Biochemist: The target is an LprI-like N-terminal domain protein from Geminocystis: MKMKESEAIEILNNRLKEVINKINLSLDLEGQNLLKKSQLTWIDYAQAKCELMADKFRGGTHQGLAYGYCFIEEQVNRIKELIAIENDHNNL

The starting antibody Fv is: VH: QVQLVQSGAEVKKPGSSVKVSCKASGGTFSNYYLGWVRQAPGQGLEWMGVILPVVGLADYPQRFQGRVTITADESTATAYMELRSLRSDDTAVYYCARIEFSTSSGFFLPYWGQGTLVTVSS VL: DIQMTQSPSSLSASVGDRVTITCRASDMVDKFLNWYQHKPGEAPKLLIYSASKLHTGVPSRFSGSGSGTDFTLTINNLQPEDFATYYCQQLNDLPFSFGGGTKVEIK

Predicted structure:
Amino acid sequence: MKMKESEAIEILNNRLKEVINKINLSLDLEGQNLLKKSQLTWIDYAQAKCELMADKFRGGTHQGLAYGYCFIEEQVNRIKELIAIENDHNNL
Amino acid sequence: QVQLVQSGAEVKKPGSSVKVSCKASGGTFSNYYLGWVRQAPGQGLEWMGVILPVVGLADYPQRFQGRVTITADESTATAYMELRSLRSDDTAVYYCARIEFSTSSGFFLPYWGQGTLVTVSS
Amino acid sequence: DIQMTQSPSSLSASVGDRVTITCRASDMVDKFLNWYQHKPGEAPKLLIYSASKLHTGVPSRFSGSGSGTDFTLTINNLQPEDFATYYCQQLNDLPFSFGGGTKVEIK
């Protein structure tokens, strides 16, 4: 599959980093450590989920595409979650 | 229910450009691929390209490289296909279609816009 | 790029007939092949996806088969509403190319 999904994933990784950096500006050290833990566990979850979803195509050329599509969706949802967390912190 | 509504018919002169819009409703927009397909009179369906709106990444067949640009506006849930340097053989009905994905079945196109006739004549 | 060769380009048939349309890929597309029905003035309509899976609302007289490079659409008990042009499309690799179409005409 030649949709350049790896480029899309990289773009979304940068957006995630930007949102995380912005939230960190409003957090103390303990809050920053909690956000870091949340992000690390989310990454592990997203990778495992998308490996499972792509496994139906094991050994085929479609497996990488299915993984990439799944992971992009997880990144989009995570960005929305993080923006919601930022909004709640700013409103107390 | 997903709906794709395209802009109206256009009449263009050779050498000009056209920009066809495709507005999505009834579902999420940003993380679904949106494809463009055309059909010239008496001809078959022809793939023109695809976009992933959330990141603005598009892919085009080599024959359209340099002449076509596909873009998307997440705030209005609208995709655009611009075809430049129009020729008479670009006269066609242009369709947008949403690309659905199933882990068991792969990609398929169940939702199509109504089509936009672009006529290129001197 | 993967080329899709569809045959025949046209055929004539009567109501009640069984018709068979074939599609051949220039490279492996696994089962990632769709079939569409297209009538003048309408958008294409998805019939079959994943080579053999019937899309919601499509009559069971339509069936698809094949994998790899060779695919078949079969219409049993042809009905008046089935006179249309039929297209295969591979979705294994971009560009997602279509076959040239098969026009099914009334005899």
């Amino acid at each position: 599959m030649k949709m350049k999904e790896s480029e899309a994933i990289e773009i979304l990784n940068n957006r995630l980093k930007e949102v995380i950096n912005k939230i960190n500006l409003s957090l103390d050290l303990e809050g920053q450590n909690l956000l870091k833990k949340s992000q690390l566990t989310w990454i592990d979850y997203a990778q495992a989920k998308c490996e499972l979803m792509a496994d139906k195509f094991r050994g085929g050329t479609h497996q990488g595409l299915a993984y990439g599509y799944c992971f992009i969706e997880e990144q989009v949802n995570r960005i929305k979650e993080l923006i919601a967390i930022e909004n709640d912190h700013n409103n107390l | 229910q997903v709906q794709l509504v395209q802009s109206g018919a256009e009449v263009k002169k050779p050498g000009s450009s056209v920009k066809v819009s495709c507005k999505a409703s009834g579902g999420t927009f940003s993380n679904y691929y949106l494809g463009w397909v055309r059909q010239a009179p008496g001809q078959g369906l022809e793939w023109m390209g695809v976009i992933l709106p959330v990141v603005g990444l598009a892919d085009y067949p080599q024959r359209f490289q340099g002449r076509v640009t596909i873009t998307a506006d997440e705030s209005t849930a609208t995709a655009y296909m611009e075809l430049r340097s129009l020729r008479s053989d670009d006269t066609a009905v242009y369709y947008c279609a949403r690309i659905e994905f199933s882990t068991s079945s792969g990609f398929f196109l169940p939702y199509w816009g109504q089509g936009t006739l672009v006529t290129v004549s001197s | 790029d993967i080329q899709m060769t569809q045959s025949p380009s046209s055929l004539s048939a009567s109501v009640g007939d069984r018709v068979t349309i074939t599609c051949r890929a220039s490279d492996m597309v696994d089962k990632f092949l769709n079939w569409y029905q297209h009538k003048p003035g309408e958008a294409p309509k998805l019939l079959i996806y994943s080579a053999s899976k019937l899309h919601t609302g499509v009559p069971s007289r339509f069936s698809g088969s094949g994998s790899g490079t060779d695919f078949t659409l079969t219409i049993n008990n042809l009905q008046p509403e089935d006179f249309a042009t039929y297209y295969c499309q591979q979705l294994n690799d971009l560009p997602f190319s279509f076959g040239g179409g098969t026009k099914v005409e009334i005899k």

Where does it sit?

Structural biologist: Across helical residues including Ala8, Ile11, Phe57, His62 and Tyr69, plus the N-terminal loop. All structures and binding effects here are predicted; no binder has been made or tested. HC and LC mark the antibody's heavy and light chains, each numbered sequentially; unmarked residues are the target's.

Biochemist: Does the first trial, HC p.Thr103Ser + LC p.Asn92Phe + LC p.Asp93Thr, strengthen binding?

Structural biologist: No, predicted binding matches the start, which remains the incumbent. HC Ser103 trades Met53 for Phe57, and LC Phe92 turns glancing contacts into packing against Thr61, but LC Thr93 loses Lys2.

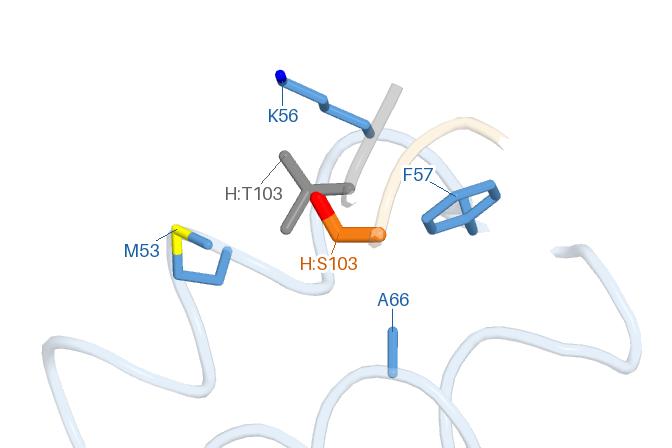
HC p.Thr103Ser near target Met53, Lys56 and Phe57, with the old side chain gray, the new orange and the target blue. Only one of the repeated predictions is pictured each time, with dashes for its possible hydrogen bonds; the text counts only contacts that most of the models share.

Biochemist: Your verdict on HC p.Asn31Arg + HC p.Ser104Glu + LC p.Leu94Met?

Structural biologist: Neutral; predicted binding is flat. Light touches become salt bridges, HC Arg31 to Glu73 and HC Glu104 to Lys56, while LC Met94 shifts from Met3 to Met1. Perhaps the bridges barely repay the cost of shedding water.

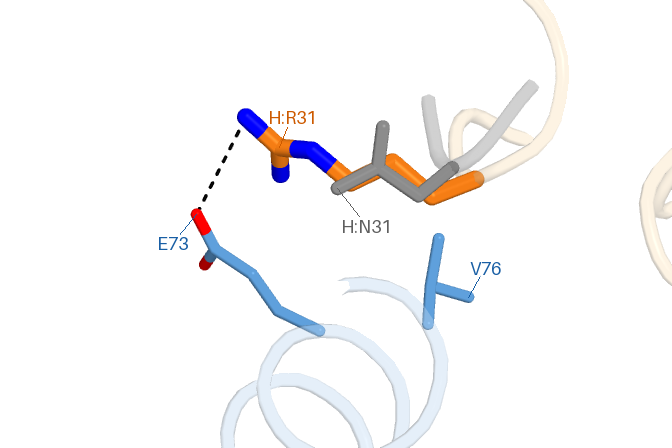
HC p.Asn31Arg beside target Glu73 and Val76.

Biochemist: What does LC p.Phe32Tyr + LC p.Leu94Tyr do?

Structural biologist: Nothing notable to modelled binding. LC Tyr32 keeps Phe57 and His62, suggesting room for a hydroxyl. LC Tyr94 exchanges Met3 for Met1 and Lys4.

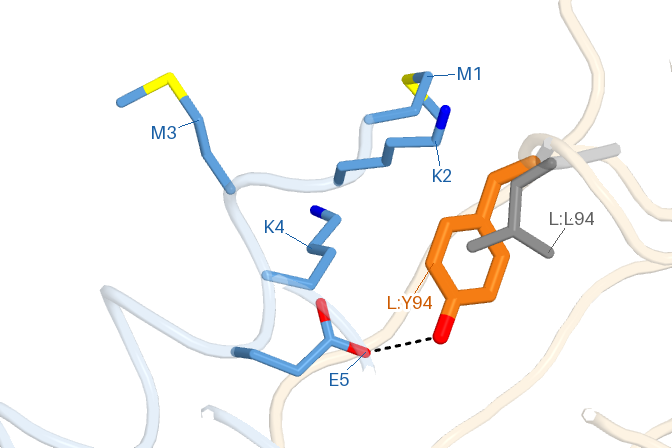
LC p.Leu94Tyr beside target Met1 through Glu5.

Biochemist: Characterise HC p.Tyr32Pro + HC p.Thr103Ser.

Structural biologist: Favourable: predicted binding improves, making this the incumbent. HC Pro32 gives up a faint Tyr69 contact, and HC Ser103 loosens against Met53. HC Tyr33 and HC Phe107 gain Met1, while HC Tyr33 and LC Leu94 release Met3. Proline may stiffen CDR-H1, but neither change is isolated.

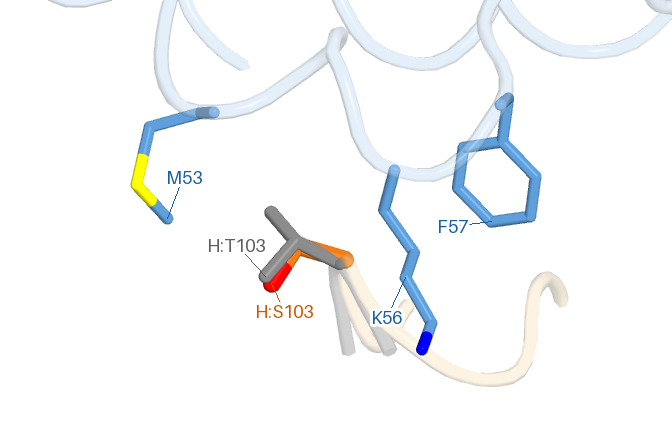
HC p.Thr103Ser near target Met53, Lys56 and Phe57.

Biochemist: Is binding preserved with HC p.Val50Ile + HC p.Leu52Ile + HC p.Phe101Arg?

Structural biologist: No, it is predicted to fall sharply, with no reliable pose. In the incumbent, HC Val50 meets Met1, HC Leu52 grazes Ala8, and HC Phe101 rests on Ala66 and Tyr69. A charge plausibly suits that nonpolar patch poorly.

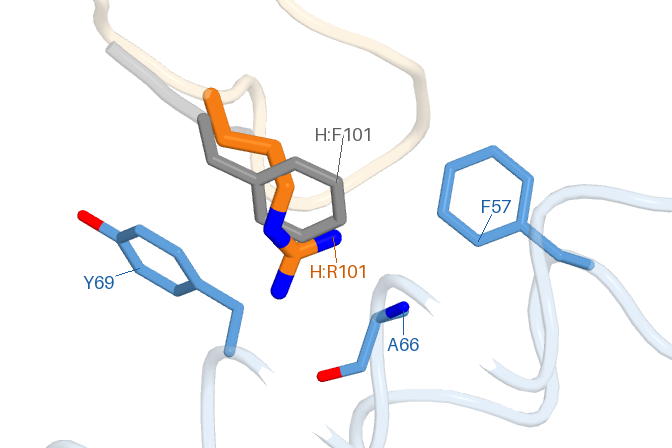
HC p.Phe101Arg, overlaid on the earlier pose, near target Phe57, Ala66 and Tyr69.

Biochemist: If built, would HC p.Val55Leu + LC p.Phe32Arg + LC p.Asn92Gln beat the incumbent?

Structural biologist: Probably not; it is expected to fall far short, and its placement is uncertain. Leucine could crowd HC Val55's niche among Ala8, Ile11 and Leu12. Arginine removes the ring against Phe57 and His62, and glutamine may overshoot LC Asn92's hydrogen bond to Thr61.

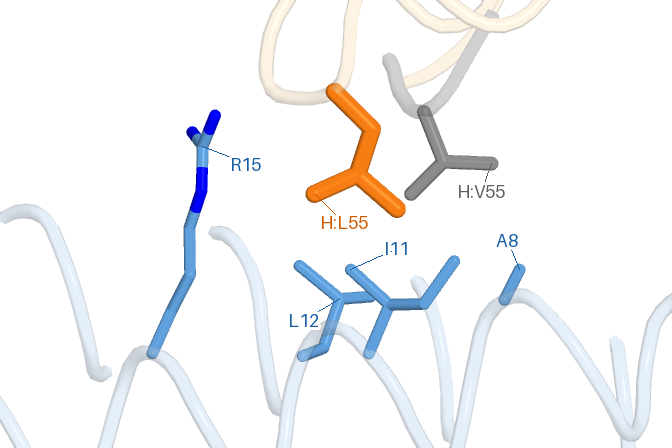
HC p.Val55Leu near target Ala8, Ile11, Leu12 and Arg15.

Biochemist: Does HC p.Ser30Met + HC p.Phe101Val + HC p.Phe107Trp bring stronger binding?

Structural biologist: No, predicted binding weakens greatly, without a dependable pose. HC Ser30 only grazes Lys80, so I suspect the rings: valine may not span Ala66 and Tyr69, and tryptophan may be too bulky where HC Phe107 meets Met1.

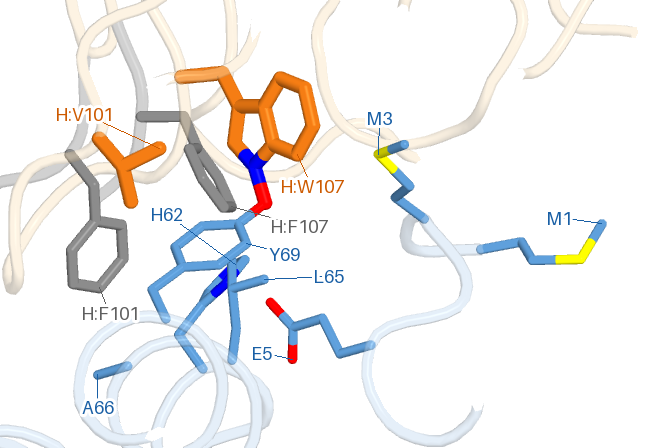
HC p.Phe107Trp + HC p.Phe101Val near target Met1, Leu65, Ala66 and Tyr69.

Biochemist: How would you judge HC p.Leu57Ala + LC p.Asn92Glu + LC p.Phe96Tyr?

Structural biologist: Unfavourable; computed binding goes down and the pose is unresolved. Alanine probably cannot cover Glu7, Ala8 and Ile11 as HC Leu57 does. The other changes put charge at the Thr61 hydrogen bond and a hydroxyl on a ring touching Met1.

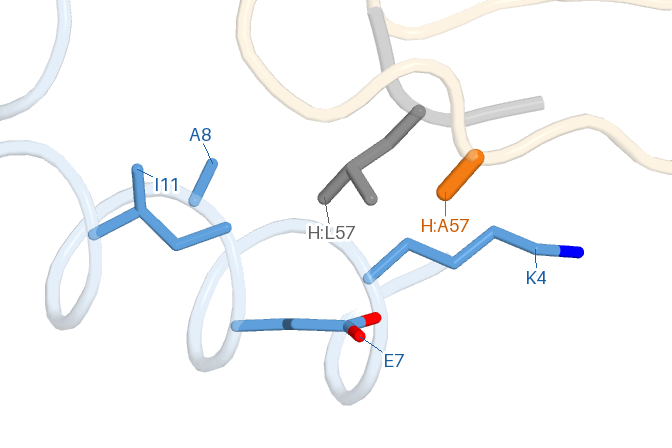
HC p.Leu57Ala near target Lys4, Glu7, Ala8 and Ile11.

Biochemist: What does HC p.Phe101Tyr + HC p.Phe107Asn + LC p.Phe32Leu do?

Structural biologist: It weakens predicted binding, leaving no trustworthy pose. The ring on Ala66 and Tyr69 gains a hydroxyl, while those on Met1 and on Phe57 and His62 disappear. Lost aromatic packing is a plausible cause.

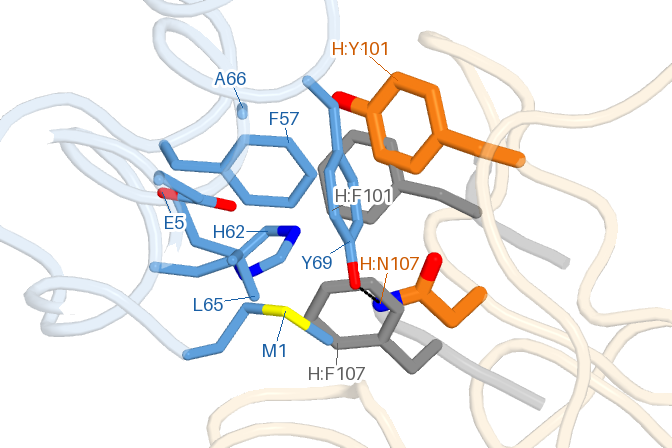
HC p.Phe101Tyr + HC p.Phe107Asn near target Met1, Leu65, Ala66 and Tyr69.

Biochemist: Describe the effect of HC p.Asn31Thr + LC p.Lys31Arg + LC p.Leu94Phe.

Structural biologist: Favourable: modelled binding improves, and this becomes the incumbent. LC Phe94 keeps Met1 and adds Leu65, LC Arg31 newly brushes Phe57, and HC Thr31 retains only a light touch on Tyr69. HC Phe107 moves from Met1 to Tyr69, though HC Asp59 and LC Phe96 lose packing. Better nonpolar fit may help, but the changes share the credit.

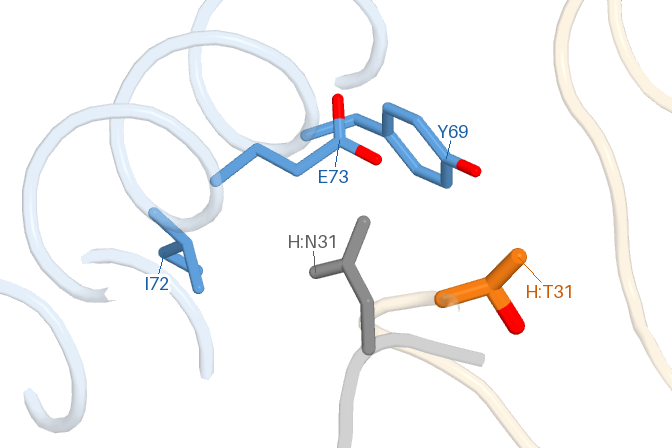
HC p.Asn31Thr near target Tyr69, Ile72 and Glu73.

Biochemist: Does binding survive HC p.Ala58Gly + HC p.Ser102Ile?

Structural biologist: It is predicted to decline. HC Ala58's backbone hydrogen bond to Lys4 disappears, perhaps because glycine loosens the loop, and HC Ile102 loses serine's slight contact with Phe57.

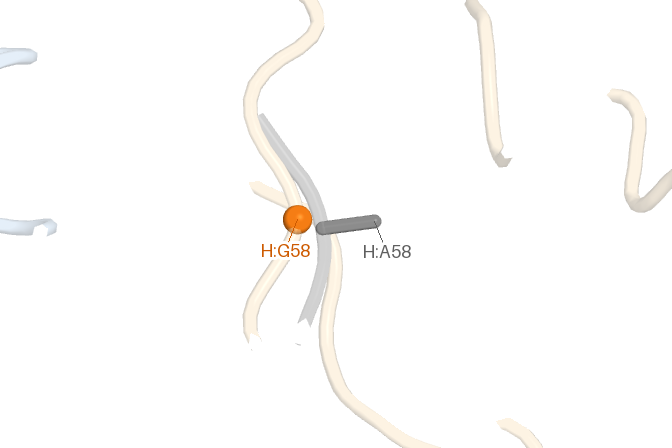
HC p.Ala58Gly, with no target residue close enough to draw.

Biochemist: Would HC p.Tyr33Asn + HC p.Val55Asp + HC p.Gly106Val outdo the incumbent?

Structural biologist: Probably not; predicted binding is far weaker, with no settled pose. HC Tyr33 packs against Met1, Glu5 and Tyr69 and hydrogen-bonds to Glu5, a reach asparagine lacks. Aspartate brings charge to Ala8, Ile11 and Leu12, and valine adds bulk near Phe57 and His62.

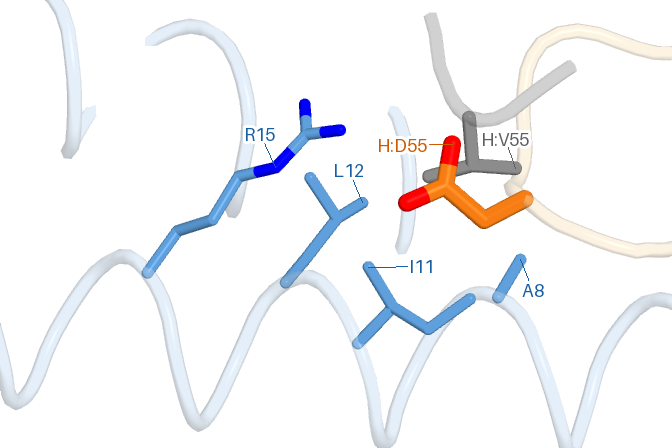
HC p.Val55Asp, overlaid on the earlier pose, near target Ala8, Ile11, Leu12 and Arg15.

Biochemist: Does HC p.Leu34Ile + HC p.Glu100Asp + HC p.Ser105Thr strengthen binding?

Structural biologist: Yes, predicted binding is much stronger, giving a new incumbent. Their own contacts don't explain it: HC Ile34 remains off the target, HC Asp100 stops grazing Tyr69, and HC Thr105 just reaches Phe57. The effect may be indirect. HC Tyr33 switches its hydrogen bond from Glu5 to Met3's backbone, HC Trp47 gains Met1, and HC Asp59 regains Lys4.

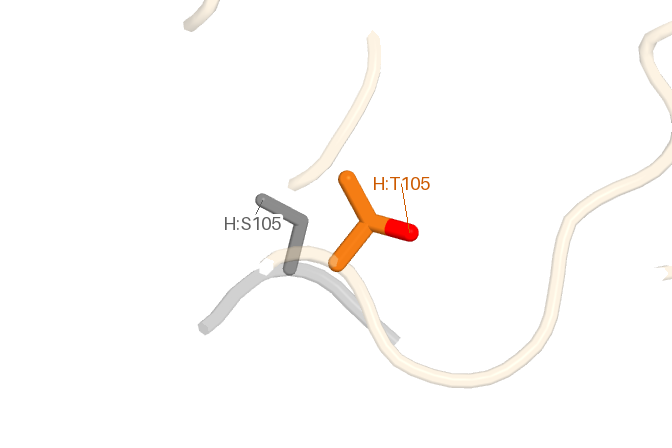
HC p.Ser105Thr, with no target residue close enough to draw.

Biochemist: Your verdict on HC p.Asp59Trp + HC p.Ser103Tyr?

Structural biologist: Unfavourable; modelled binding drops. HC Trp59 packs against Met1 and Met3 and hydrogen-bonds to Glu7, but forfeits aspartate's Lys4 salt bridge and Lys2 backbone bond. HC Tyr103 adds Cys70 yet loses the backbone bond to Lys56. Bulk seems a poor substitute for these polar links.

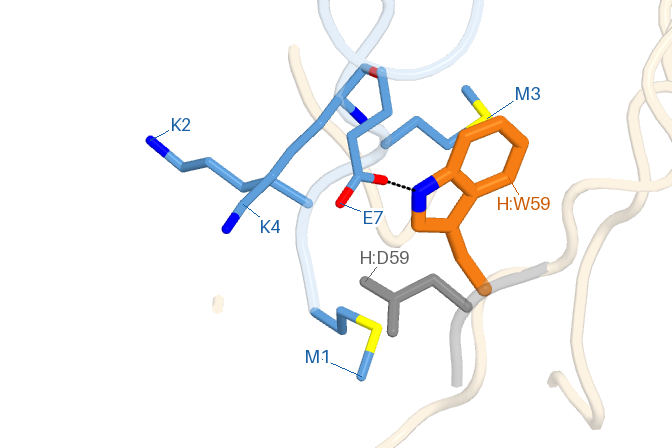
HC p.Asp59Trp near target Met1 through Lys4 and Glu7.

Biochemist: What comes of HC p.Asp59Ile + HC p.Phe107Met + LC p.Pro95Lys?

Structural biologist: Predicted binding weakens greatly, and the pose changes. HC Ile59 leaves the N-terminal loop and merely grazes Ile11. HC Met107 keeps Tyr69 but loses Met3, His62, Leu65 and Ala66. LC Lys95 swaps a faint Met1 contact for a Glu7 salt bridge, apparently inadequate compensation.

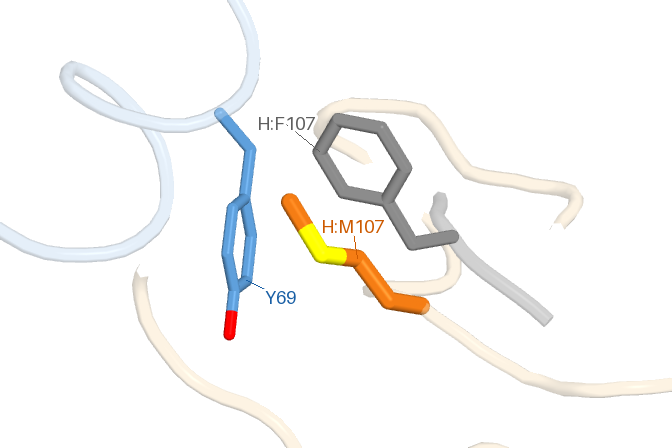
HC p.Phe107Met near target Tyr69, with the old binder overlaid on the new pose.

Biochemist: Characterise HC p.Val50Leu + HC p.Leu52Ile + LC p.Phe32Leu.

Structural biologist: Unfavourable: predicted binding suffers badly. HC Leu50 keeps Met1, HC Ile52 adds Ala8 to Ile72, and LC Leu32 keeps Phe57 and His62, so their contacts explain little. However, HC Thr31 loses its backbone bond to Tyr69 and HC Tyr33 its bond to Met3, suggesting a disturbed fit.

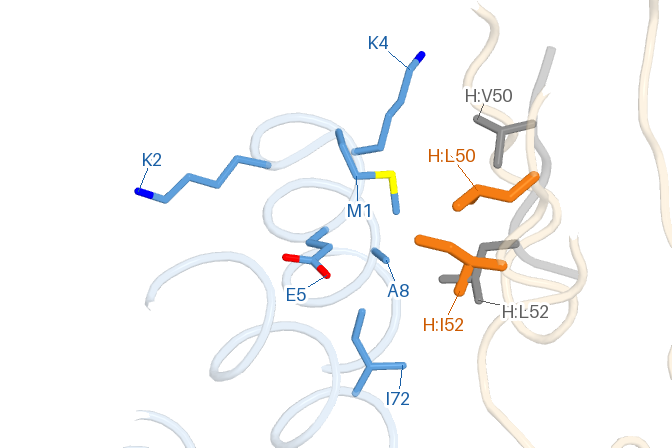
HC p.Leu52Ile + HC p.Val50Leu near target Met1, Ala8 and Ile72.

Biochemist: Is binding preserved with HC p.Ser104Val + LC p.Asp30Leu + LC p.Phe32Met?

Structural biologist: No, computed binding is greatly reduced. HC Val104 gains a backbone bond to Lys56, LC Leu30 stops brushing Arg58 and Gly59, and LC Met32 keeps Phe57 and His62, perhaps less snugly than a ring. The same CDR-H1 hydrogen bonds vanish again.

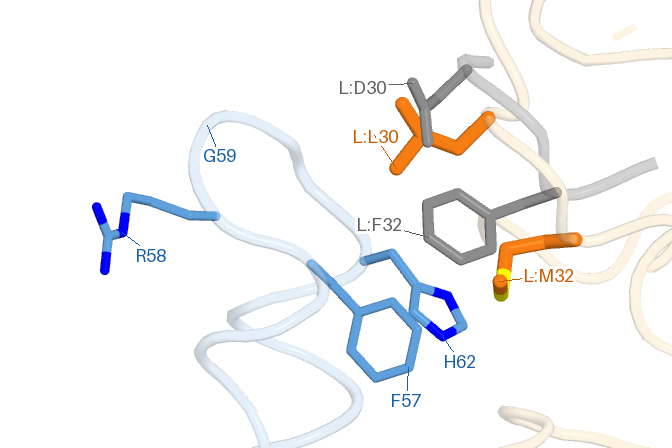
LC p.Phe32Met + LC p.Asp30Leu near target Phe57, Arg58, Gly59 and His62.

Biochemist: Which design is best overall?

Structural biologist: The one combining HC p.Asn31Thr + p.Tyr32Pro + p.Leu34Ile + p.Glu100Asp + p.Thr103Ser + p.Ser105Thr with LC p.Lys31Arg + p.Leu94Phe. It has a confidently modelled interface and is predicted to bind far better than the start: VH: QVQLVQSGAEVKKPGSSVKVSCKASGGTFSTPYIGWVRQAPGQGLEWMGVILPVVGLADYPQRFQGRVTITADESTATAYMELRSLRSDDTAVYYCARIDFSSSTGFFLPYWGQGTLVTVSS VL: DIQMTQSPSSLSASVGDRVTITCRASDMVDRFLNWYQHKPGEAPKLLIYSASKLHTGVPSRFSGSGSGTDFTLTINNLQPEDFATYYCQQLNDFPFSFGGGTKVEIK

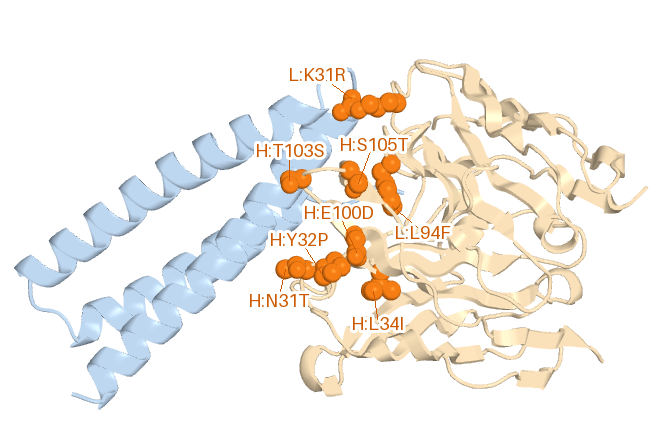
The final complex, target pale blue and binder pale orange, with side chains that differ from the start as orange spheres.

Biochemist: So what does this target want?

Structural biologist: The predictions favor aromatics over its nonpolar face: HC Phe101 and HC Phe107 around Ala66 and Tyr69, and a ring at LC 32 against Phe57 and His62. Aliphatic HC Val55 and HC Leu57 cover Ala8 and Ile11. The N-terminal loop takes packing from HC Val50 and LC Phe94, a hydrogen bond from HC Tyr33, and a salt bridge from HC Asp59.

Gains accompany mostly modest changes around these anchors. Since changes come in groups, individual blame is uncertain, but the predictions argue against removing those rings, charging the nonpolar patches, replacing HC Asp59 with a hydrophobe, or counting on added salt bridges alone.